A nanobody against a MaoC-like protein from Actinomycetota

The target was a MaoC-like domain-containing protein from Actinomycetota, and the sequence used may represent just one domain of it. The site combined helices, loops and a short stretch of strand, offering both hydrophobic side chains and backbone groups available for hydrogen bonding.

Target sequence: MRIEVTEEFIRSGSSAFGVDVAVHHDRNAAQAAGLRHIIMSTPHLSALMEAVVVSTFGGRVRDLRISMIRPVFAGTTVEIDVAQTHAGWAVTMTDVEQPDRALCAAACS

The binder was a 126-residue nanobody, starting from: QVQLVESGGGLVQAGDSLRLSCAASGRTISDYTVAWFRQAPGKEREFVAAIIWSDGSTYYADSVRGRFTISKDNAKNTVNLRMNSLKSEDTAIYYCAASLDNYYFLVELPAFYQYWGQGTQVTVSS

Here is the predicted structure of the unmutated complex.
């Protein structure tokens, strides 16, 4: 699944999950912290990955464990891939312009 | 809403040990990435240590590595900072901070944390 990560997408997701942290809302605060732009929050990413698994395979997702590898910046187009495993599903998110580098990964059952 | 309360600060001699605790009200502390920051008079707030909620990984500033230990106590619902071999330059107000994020490479940034305690004073006399 391919998604455009806009500023509005990040801000609305962070607000929906109650993650009121400046690096997710305020570009100037993110830049002062050394980030080139605002980034997606972990709860938003977890919910997105869960939704992709449910959309692809149905049923419920349990015990989703997400690893953050690189920031998911506003202005990035991401690809989300789901593969079936012995224990459930493996989910990866990549930048379409840098497909050899994962941004985050999750495992769930 | 989450409130963080620090405890355990005080006046100690150089070389002493001290243990700070951070408790969250309203939610389990294990749901958060928790960090300690400190601020001395006339200086910027600096990162001390963090523990990541998703895998329990720990991170330390170079100035405290080998002397300080961050840990979670799930039974007491606290995150603790054990400070050994204290030096006068460790004198500061110590703040507990928490985030629902688990970006391990952002733990040193104050802008990463949503909830902050009021701080506890640690004074190390020579």
């Amino acid at each position: 699944m391919r998604i455009e990560v806009t500023e509005e997408f990040i801000r609305s997701g962070s607000s929906a999950f109650g993650v009121d942290v400046a690096v997710h809302h305020d570009r100037n605060a993110a830049q002062a912290a050394g980030l080139r732009h605002i980034i997606m929050s972990t709860p938003h990413l977890s919910a997105l990955m869960e939704a992709v698994v449910v959309s692809t395979f149905g049923g419920r997702v349990r015990d989703l464990r997400i690893s953050m590898i690189r920031p998911v910046f506003a202005g990035t187009t991401v690809e989300i891939d789901v593969a079936q495993t012995h224990a459930g599903w493996a989910v990866t998110m990549t930048d379409v312009e840098q497909p050899d580098r994962a941004l985050c990964a999750a495992a769930c059952s | 809403q989450v409130q963080l309360v620090e405890s355990g600060g005080g006046l100690v001699q150089a070389g002493d040990s001290l243990r700070l605790s951070c408790a969250a009200s309203g939610r389990t502390i294990s749901d958060y990435t928790v960090a300690w920051f400190r601020q001395a008079p006339g200086k910027e707030r600096e990162f001390v240590a963090a523990i990541i909620w998703s895998d329990g990984s720990t991170y330390y500033a170079d100035s405290v590595r080998g002397r300080f230990t961050i840990s979670k106590d799930n039974a007491k619902n606290t995150v603790n900072l054990r400070m050994n071999s204290l030096k006068s330059e460790d004198t500061a107000i110590y703040y507990c901070a928490a985030s629902l994020d688990n970006y391990y490479f952002l733990v040193e940034l104050p802008a990463f944390y949503q909830y902050w305690g009021q701080g506890t004073q640690v004074t190390v006399s020579s």

Residues are numbered sequentially along each chain, not by an antibody scheme. Every structure and outcome here reflects how a prediction model saw the interface, and none was measured in a laboratory.

The starting design engaged the target through CDR3, where Asp101 hydrogen-bonded to target His24 and Thr42, Asn102 also bonded to Thr42, and Tyr103 and Phe105 supplied aromatic packing. Each round applied swaps to the reference, the best design up to that point, and was compared with it.

Round 1. Asp55Trp/Ala111Ile changed a CDR2 aspartate with no steady target contact and a CDR3 alanine that grazed target Val21. The modelled interaction got stronger, and this design became the reference. Trp55 lay against target Arg65, Ile66 and Ser67, hydrogen-bonding to Ser67 and the Ile66 backbone, while Ile111 made only light contacts. Binder Tyr104 also gained packing on target Ile69. The broad indole probably helped by bringing CDR2 onto the strand, though its effect was not separated from that of Ile111.

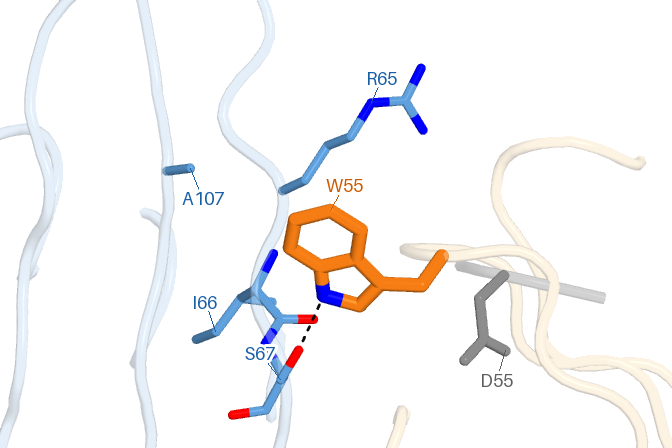
Asp55Trp beside Arg65, Ile66 and Ser67, with the old side chain gray, the new one orange and target residues blue. These views use one predicted model apiece and draw its polar contacts as dashes; the text goes by what most predictions agree on, which may be fewer bonds.

Round 2. Tyr103Arg/Tyr104Leu/Leu109Ile altered three CDR3 residues. Tyr103 had packed on target Ile39 and Met68 and bonded to the Met40 backbone, Tyr104 had rested on Met68 and Ile69, and Leu109 on Ala33. The combination was predicted to be very harmful. No reliable placement of the nanobody emerged, leaving no new contacts to read. A charged arginine among hydrophobic side chains was a plausible cause.

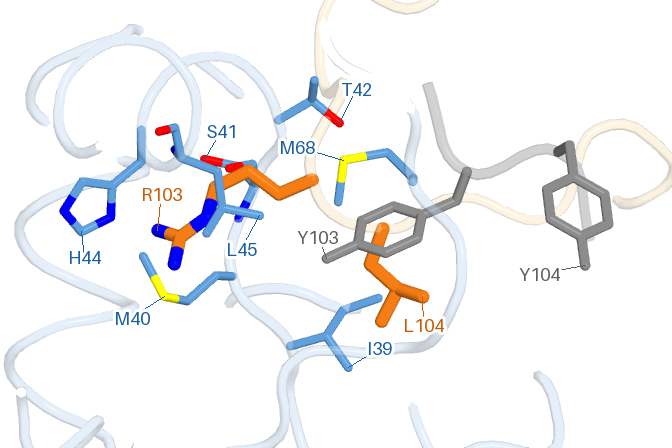
Tyr103Arg/Tyr104Leu, overlaid on the reference pose, near target Ile39, Met40 and Met68.

Round 3. Leu109Trp/Gln114Met replaced the leucine on target Ala33 and a CDR3 glutamine that bonded to the target's Gly18 backbone and packed on Val19 and Val21. The modelled interaction got much weaker, and the complex could not be placed with confidence. Methionine lacks the amide for that bond, and tryptophan may have been too bulky against the helix.

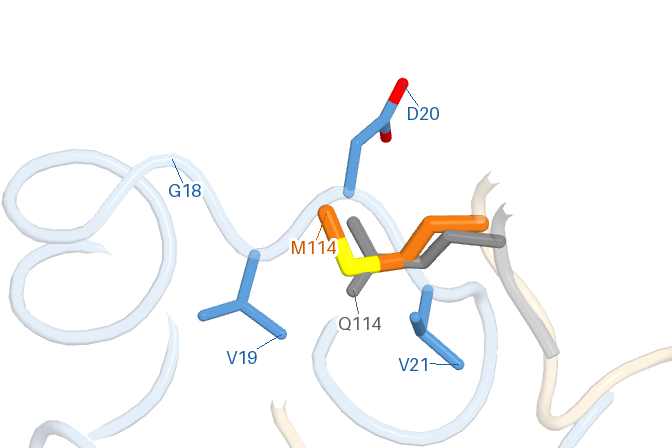
Gln114Met beside target Gly18, Val19, Asp20 and Val21.

Round 4. In Leu100Phe/Phe105Leu, CDR3 traded residue types between Leu100, on target Val19 and Pro43, and Phe105, on target Arg70 and Pro71. This was predicted to be severely harmful, with no dependable pose. Composition was unchanged, so shape presumably mattered: a flat ring stacks well on arginine and proline, whereas the same ring could crowd position 100.

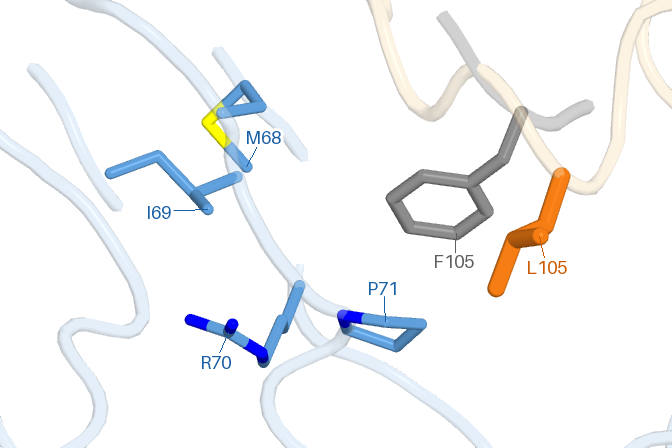
Phe105Leu beside target Met68, Ile69, Arg70 and Pro71.

Round 5. Leu100Ile/Leu109Gly changed the binder leucines that touched target Val19 and Pro43, and Ala33, respectively. A far weaker modelled interaction followed, and the docking was uncertain. Glycine removed the side chain that had reached Ala33 and may have loosened the loop, while isoleucine's branch near the backbone may have fitted poorly at 100.

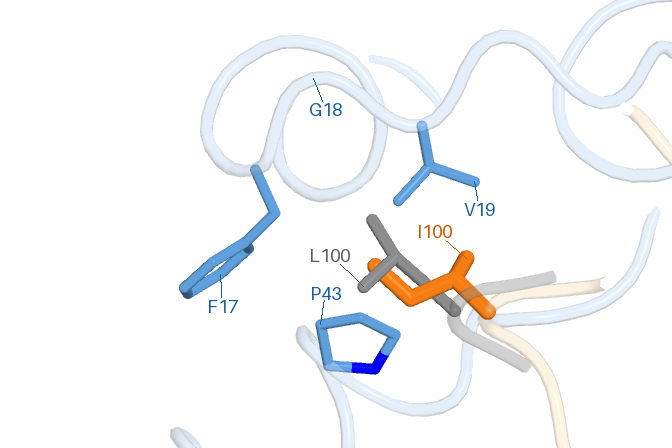
Leu100Ile among target Phe17, Gly18, Val19 and Pro43.

Round 6. Tyr104Phe/Gln114Leu took the hydroxyl from the binder ring on target Met68 and Ile69, and the amide from the residue bonded to the target's Gly18 backbone. The pair was predicted to be very harmful, and no trustworthy pose remained. As in round 3, position 114 had lost its hydrogen-bonding side chain, making it the likelier culprit.

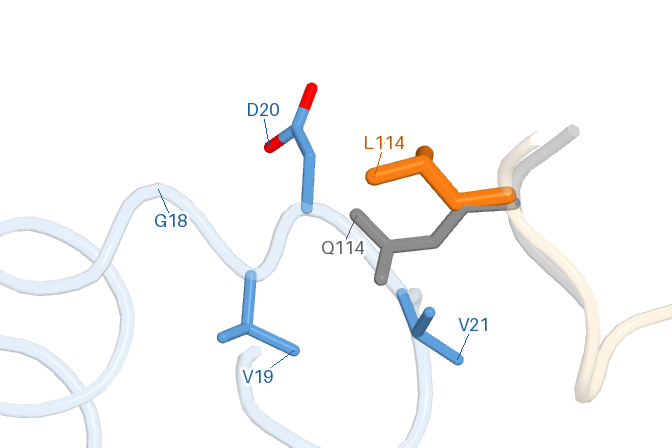
Gln114Leu next to the target stretch from Gly18 to Val21.

Round 7. Asn102Tyr/Tyr103Met acted on the middle of CDR3. Asn102 had packed on target Thr42 and bonded to it through its own backbone, and Tyr103 had contacted target Ile39, Met40 and Met68. The modelled interaction weakened sharply, leaving the binding position unresolved. Tyrosine may have needed too much room beside Thr42, and flexible methionine may have been a poor substitute for a ring.

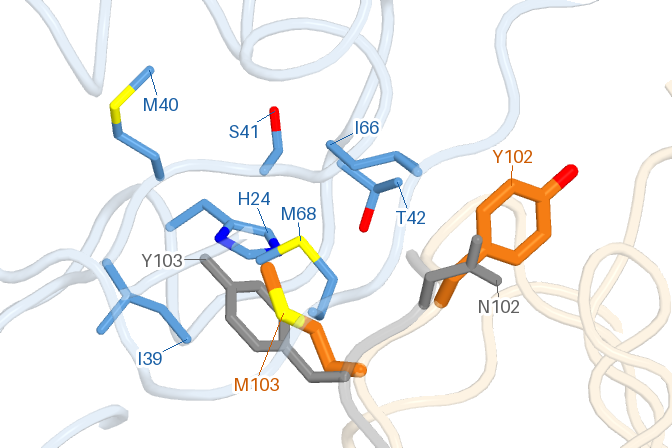
Asn102Tyr/Tyr103Met near target Ile39, Met40, Thr42 and Met68.

Round 8. Tyr103Leu/Phe112Asp removed two CDR3 rings, the one on target Ile39 and Met68 and one that just brushed target Val21. These swaps were predicted to be highly harmful, and the model settled on no convincing arrangement. Leucine may have filled the space at 103 less fully, and Asp112 put a charge near a hydrophobic residue.

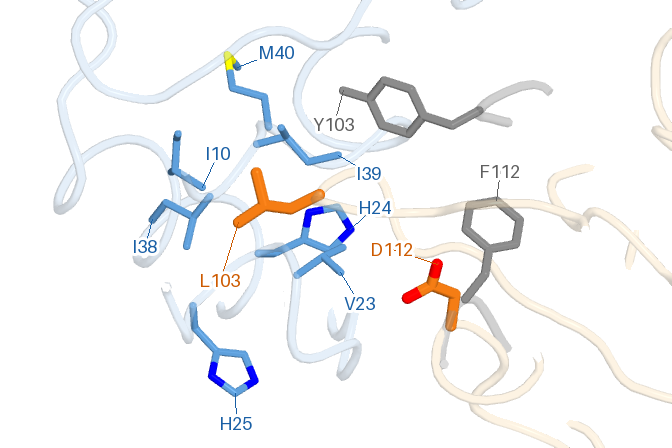
Tyr103Leu/Phe112Asp, overlaid on the reference pose, with target Val23, His24, Ile39 and Met40.

Round 9. Leu100Pro/Tyr103Phe changed the leucine on target Val19 and Pro43 and the tyrosine that packed on target Ile39 and Met68 and bonded to Met40. The swaps were predicted to be helpful and were carried forward. Pro100 packed on Val19 and Val21, Phe103 kept both hydrophobic partners without the Met40 bond, and binder Gln114 gained a bond to the target's Asp20 backbone. A few contacts disappeared, including binder Ser54's bond to target Ile66. The hydroxyl at 103 thus appeared dispensable, and proline may have stiffened CDR3 in a suitable shape.

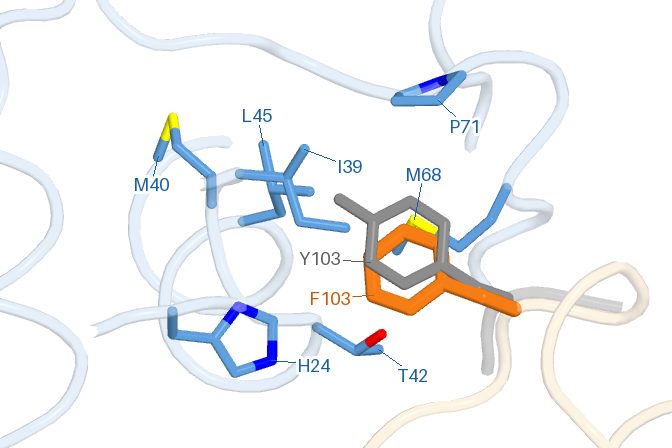
Tyr103Phe among target His24, Ile39, Met40 and Met68.

Round 10. Ser54His/Pro100Val/Phe103Leu replaced a CDR2 serine at the edge of target Arg65, the proline on target Val19 and Val21, and the ring on target Ile39 and Met68. The modelled interaction became far weaker, with no credible pose. Losing both proline's rigidity and the ring's broad surface could account for this, although His54 might also have contributed.

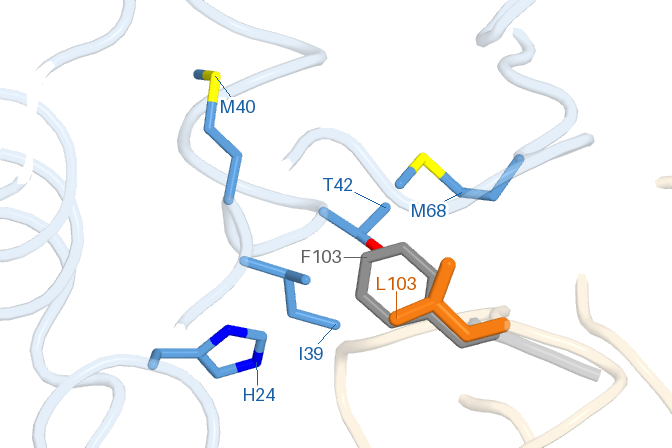
Phe103Leu among target His24, Ile39, Thr42 and Met68.

Round 11. Ser54Thr/Asn102Gln/Gln114Leu changed the serine near target Arg65 and two binder amides. Asn102 had bonded to target Thr42 and the Ile66 backbone, and Gln114 to the target backbone at Gly18 and Asp20. The set was predicted to be very harmful. Thr54 still only skimmed Arg65, and Gln102 retained its backbone bond and packed on Thr42 but made neither side-chain bond. Leu114 merely rested on Asp20. The lost hydrogen bonds were the likely cost.

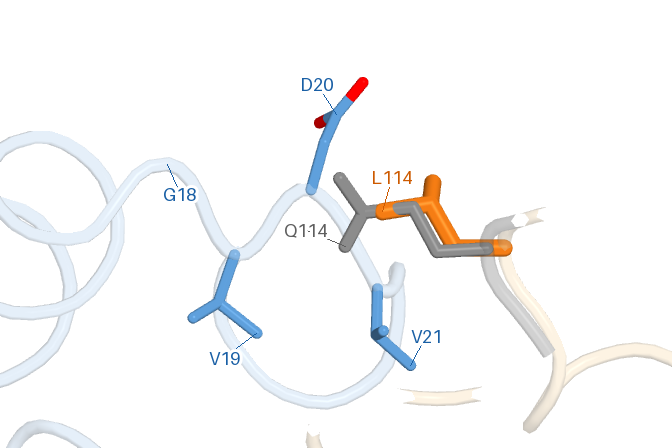
Gln114Leu facing target Gly18, Val19, Asp20 and Val21.

Round 12. Asp31Thr/Phe112Ser involved a CDR1 aspartate with no steady target contact and the phenylalanine grazing target Val21. The modelled interaction strengthened, giving a new reference. Neither new residue added a contact. Elsewhere, binder Phe103 gained packing on target His24, and Asn102 packed on Thr42 but lost its Ile66 bond. CDR3 may have settled differently, though the contacts did not clearly explain the gain.

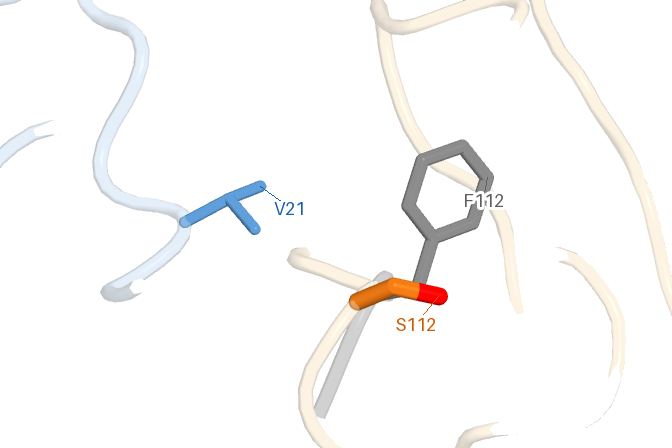
Phe112Ser beside target Val21.

Round 13. Ser54Gly/Ser99Thr/Glu108Arg altered binder serines lightly touching target Arg65 and Val21, respectively, and a CDR3 glutamate with no steady contact. The changes were predicted to be harmless but offered no clear gain, so the reference stayed. The new residues were just as peripheral as the old. Binder Trp55 lost its bond and packing to target Ile66, suggesting that these mattered little.

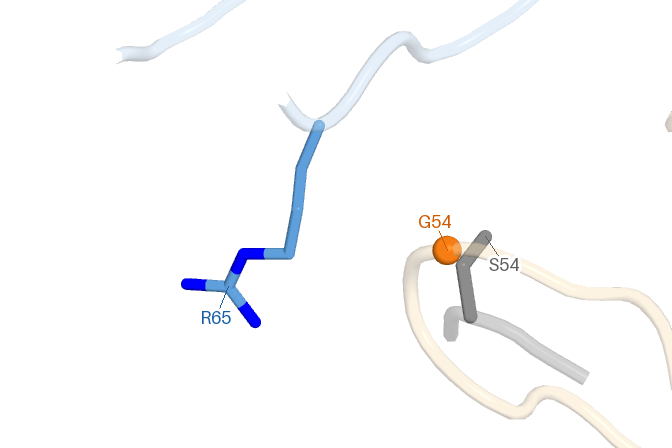
Ser54Gly beside target Arg65.

Round 14. Ser54Met/Phe103Leu/Tyr104Leu replaced the serine near target Arg65, the ring on target His24, Ile39, Ser41 and Met68, and the tyrosine on target Ile69. The modelled interaction got weaker. Met54 packed on Arg65, and binder Phe105 and Leu106 picked up target Ile39 and Val23, respectively. However, Leu103 kept only His24 and Met68, and Leu104 had no steady partner. Gains nearby apparently could not offset thinner packing at the center.

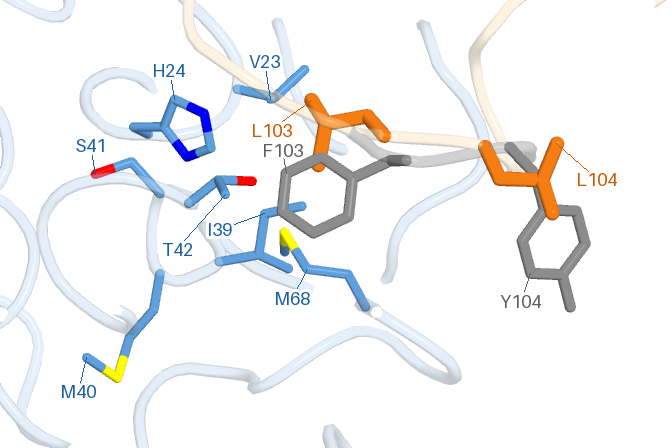
Phe103Leu/Tyr104Leu near target His24, Ile39, Ser41 and Met68.

Round 15. Tyr104Lys/Phe105Val/Ile111Phe changed the CDR3 residues on target Ile69, on Arg70 and Pro71, and on Ala29, respectively. The prediction was that they were very harmful, and the nanobody's position became uncertain. As in round 4, the ring at 105 had gone. Lysine beside the target's Ile69 and Arg70, or extra bulk against its helix, could have added to the loss.

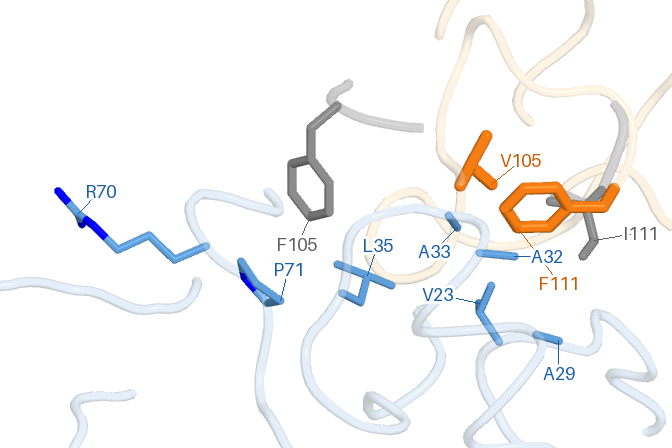
Phe105Val/Ile111Phe, overlaid on the reference pose, with target Ala29, Arg70 and Pro71.

Round 16. Asp101Thr/Leu106Pro replaced the binder aspartate bonded to target His24 and the Thr42 backbone, and the leucine on target Leu35. The modelled interaction was much weaker and yielded no reliable complex. Threonine lacks a carboxylate to accept those bonds, and proline at 106 may have distorted the loop.

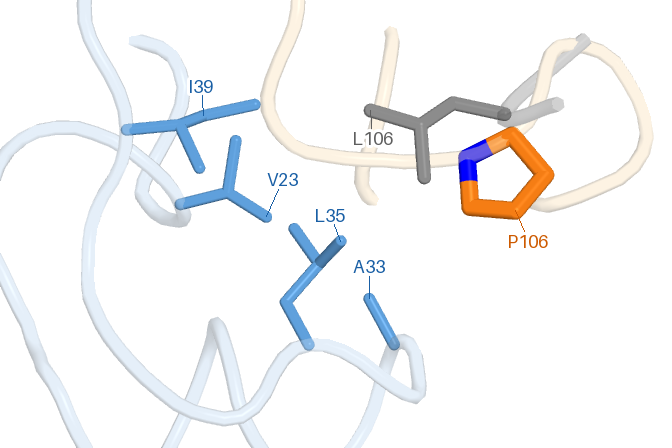
Leu106Pro, overlaid on the reference pose, near target Val23, Ala33, Leu35 and Ile39.

Round 17. Trp53Gly/Tyr104Pro/Glu108Arg changed the tyrosine on target Ile69 and two binder residues without steady contacts, in CDR2 and CDR3. The combination was predicted to be helpful and became the reference. Pro104 packed on target Met68, while Gly53 and Arg108 made no steady contact. Binder Phe103 reached target Thr42 and Leu45, and Phe105 took over Ile69, although Trp55 lost its Ile66 contacts. Proline may have shaped the loop to seat both neighboring rings better, but no variant tested it alone.

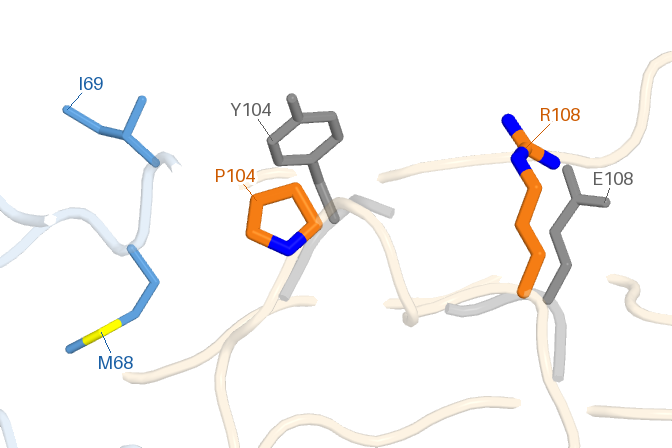
Tyr104Pro/Glu108Arg, with target Met68 and Ile69.

Round 18. Asp101Ser/Phe105Tyr changed the aspartate bonded to target His24 and Thr42 and the ring on target Ile69, Arg70 and Pro71. The modelled interaction got far weaker. Ser101 kept both hydrogen bonds but no longer packed on His24, Tyr105 lost Ile69, and binder Phe103 lost Thr42 and Leu45. Binder Trp55 regained bonds to target Ile66 and Ser67, to no avail. Aspartate's charge and size may have mattered beyond hydrogen bonding, or the added hydroxyl may have displaced the rings.

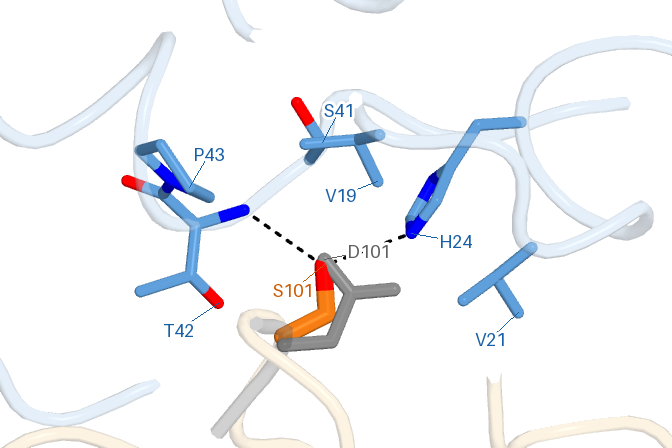
Asp101Ser near target His24, Ser41, Thr42 and Pro43.

The best design came from round 17 and carried Asp31Thr/Trp53Gly/Asp55Trp/Leu100Pro/Tyr103Phe/Tyr104Pro/Glu108Arg/Ala111Ile/Phe112Ser. Its modelled interaction was far stronger than the starting design's, and its interface was predicted with confidence.

Final sequence: QVQLVESGGGLVQAGDSLRLSCAASGRTISTYTVAWFRQAPGKEREFVAAIIGSWGSTYYADSVRGRFTISKDNAKNTVNLRMNSLKSEDTAIYYCAASPDNFPFLVRLPISYQYWGQGTQVTVSS

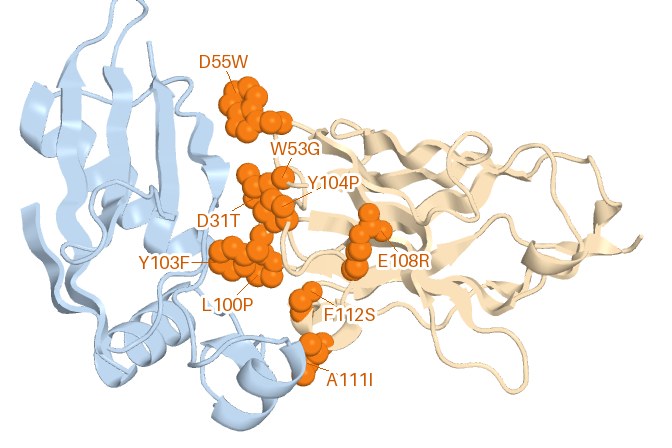
The whole final complex, with the target pale blue, the binder pale orange and side chains differing from the start as orange spheres.

Because swaps always came in groups, the preferences at single positions remain inferences. The predictions favored a CDR3 with a polar anchor beside hydrophobic rings. Asp101 and Asn102 formed the anchor on target His24 and Thr42, Phe103 filled the space among target His24, Ile39, Leu45 and Met68, and Phe105 covered target Ile69, Arg70 and Pro71. Proline suited binder positions 100 and 104, and Gln114 offered an amide to the target backbone at Gly18 and Asp20. Around this core, binder Leu106, Leu109 and Ile111 lay on target Leu35, Ala33 and Ala29, respectively, and Trp55 on Arg65.

The predictions disfavored designs with a nonaromatic side chain at 103 or 105, a hydrophobic one at 114, or any tested replacement of Asp101, Asn102 or Leu109. They left more freedom at binder positions 31, 53, 54, 99 and 108, which had little or no contact with the target.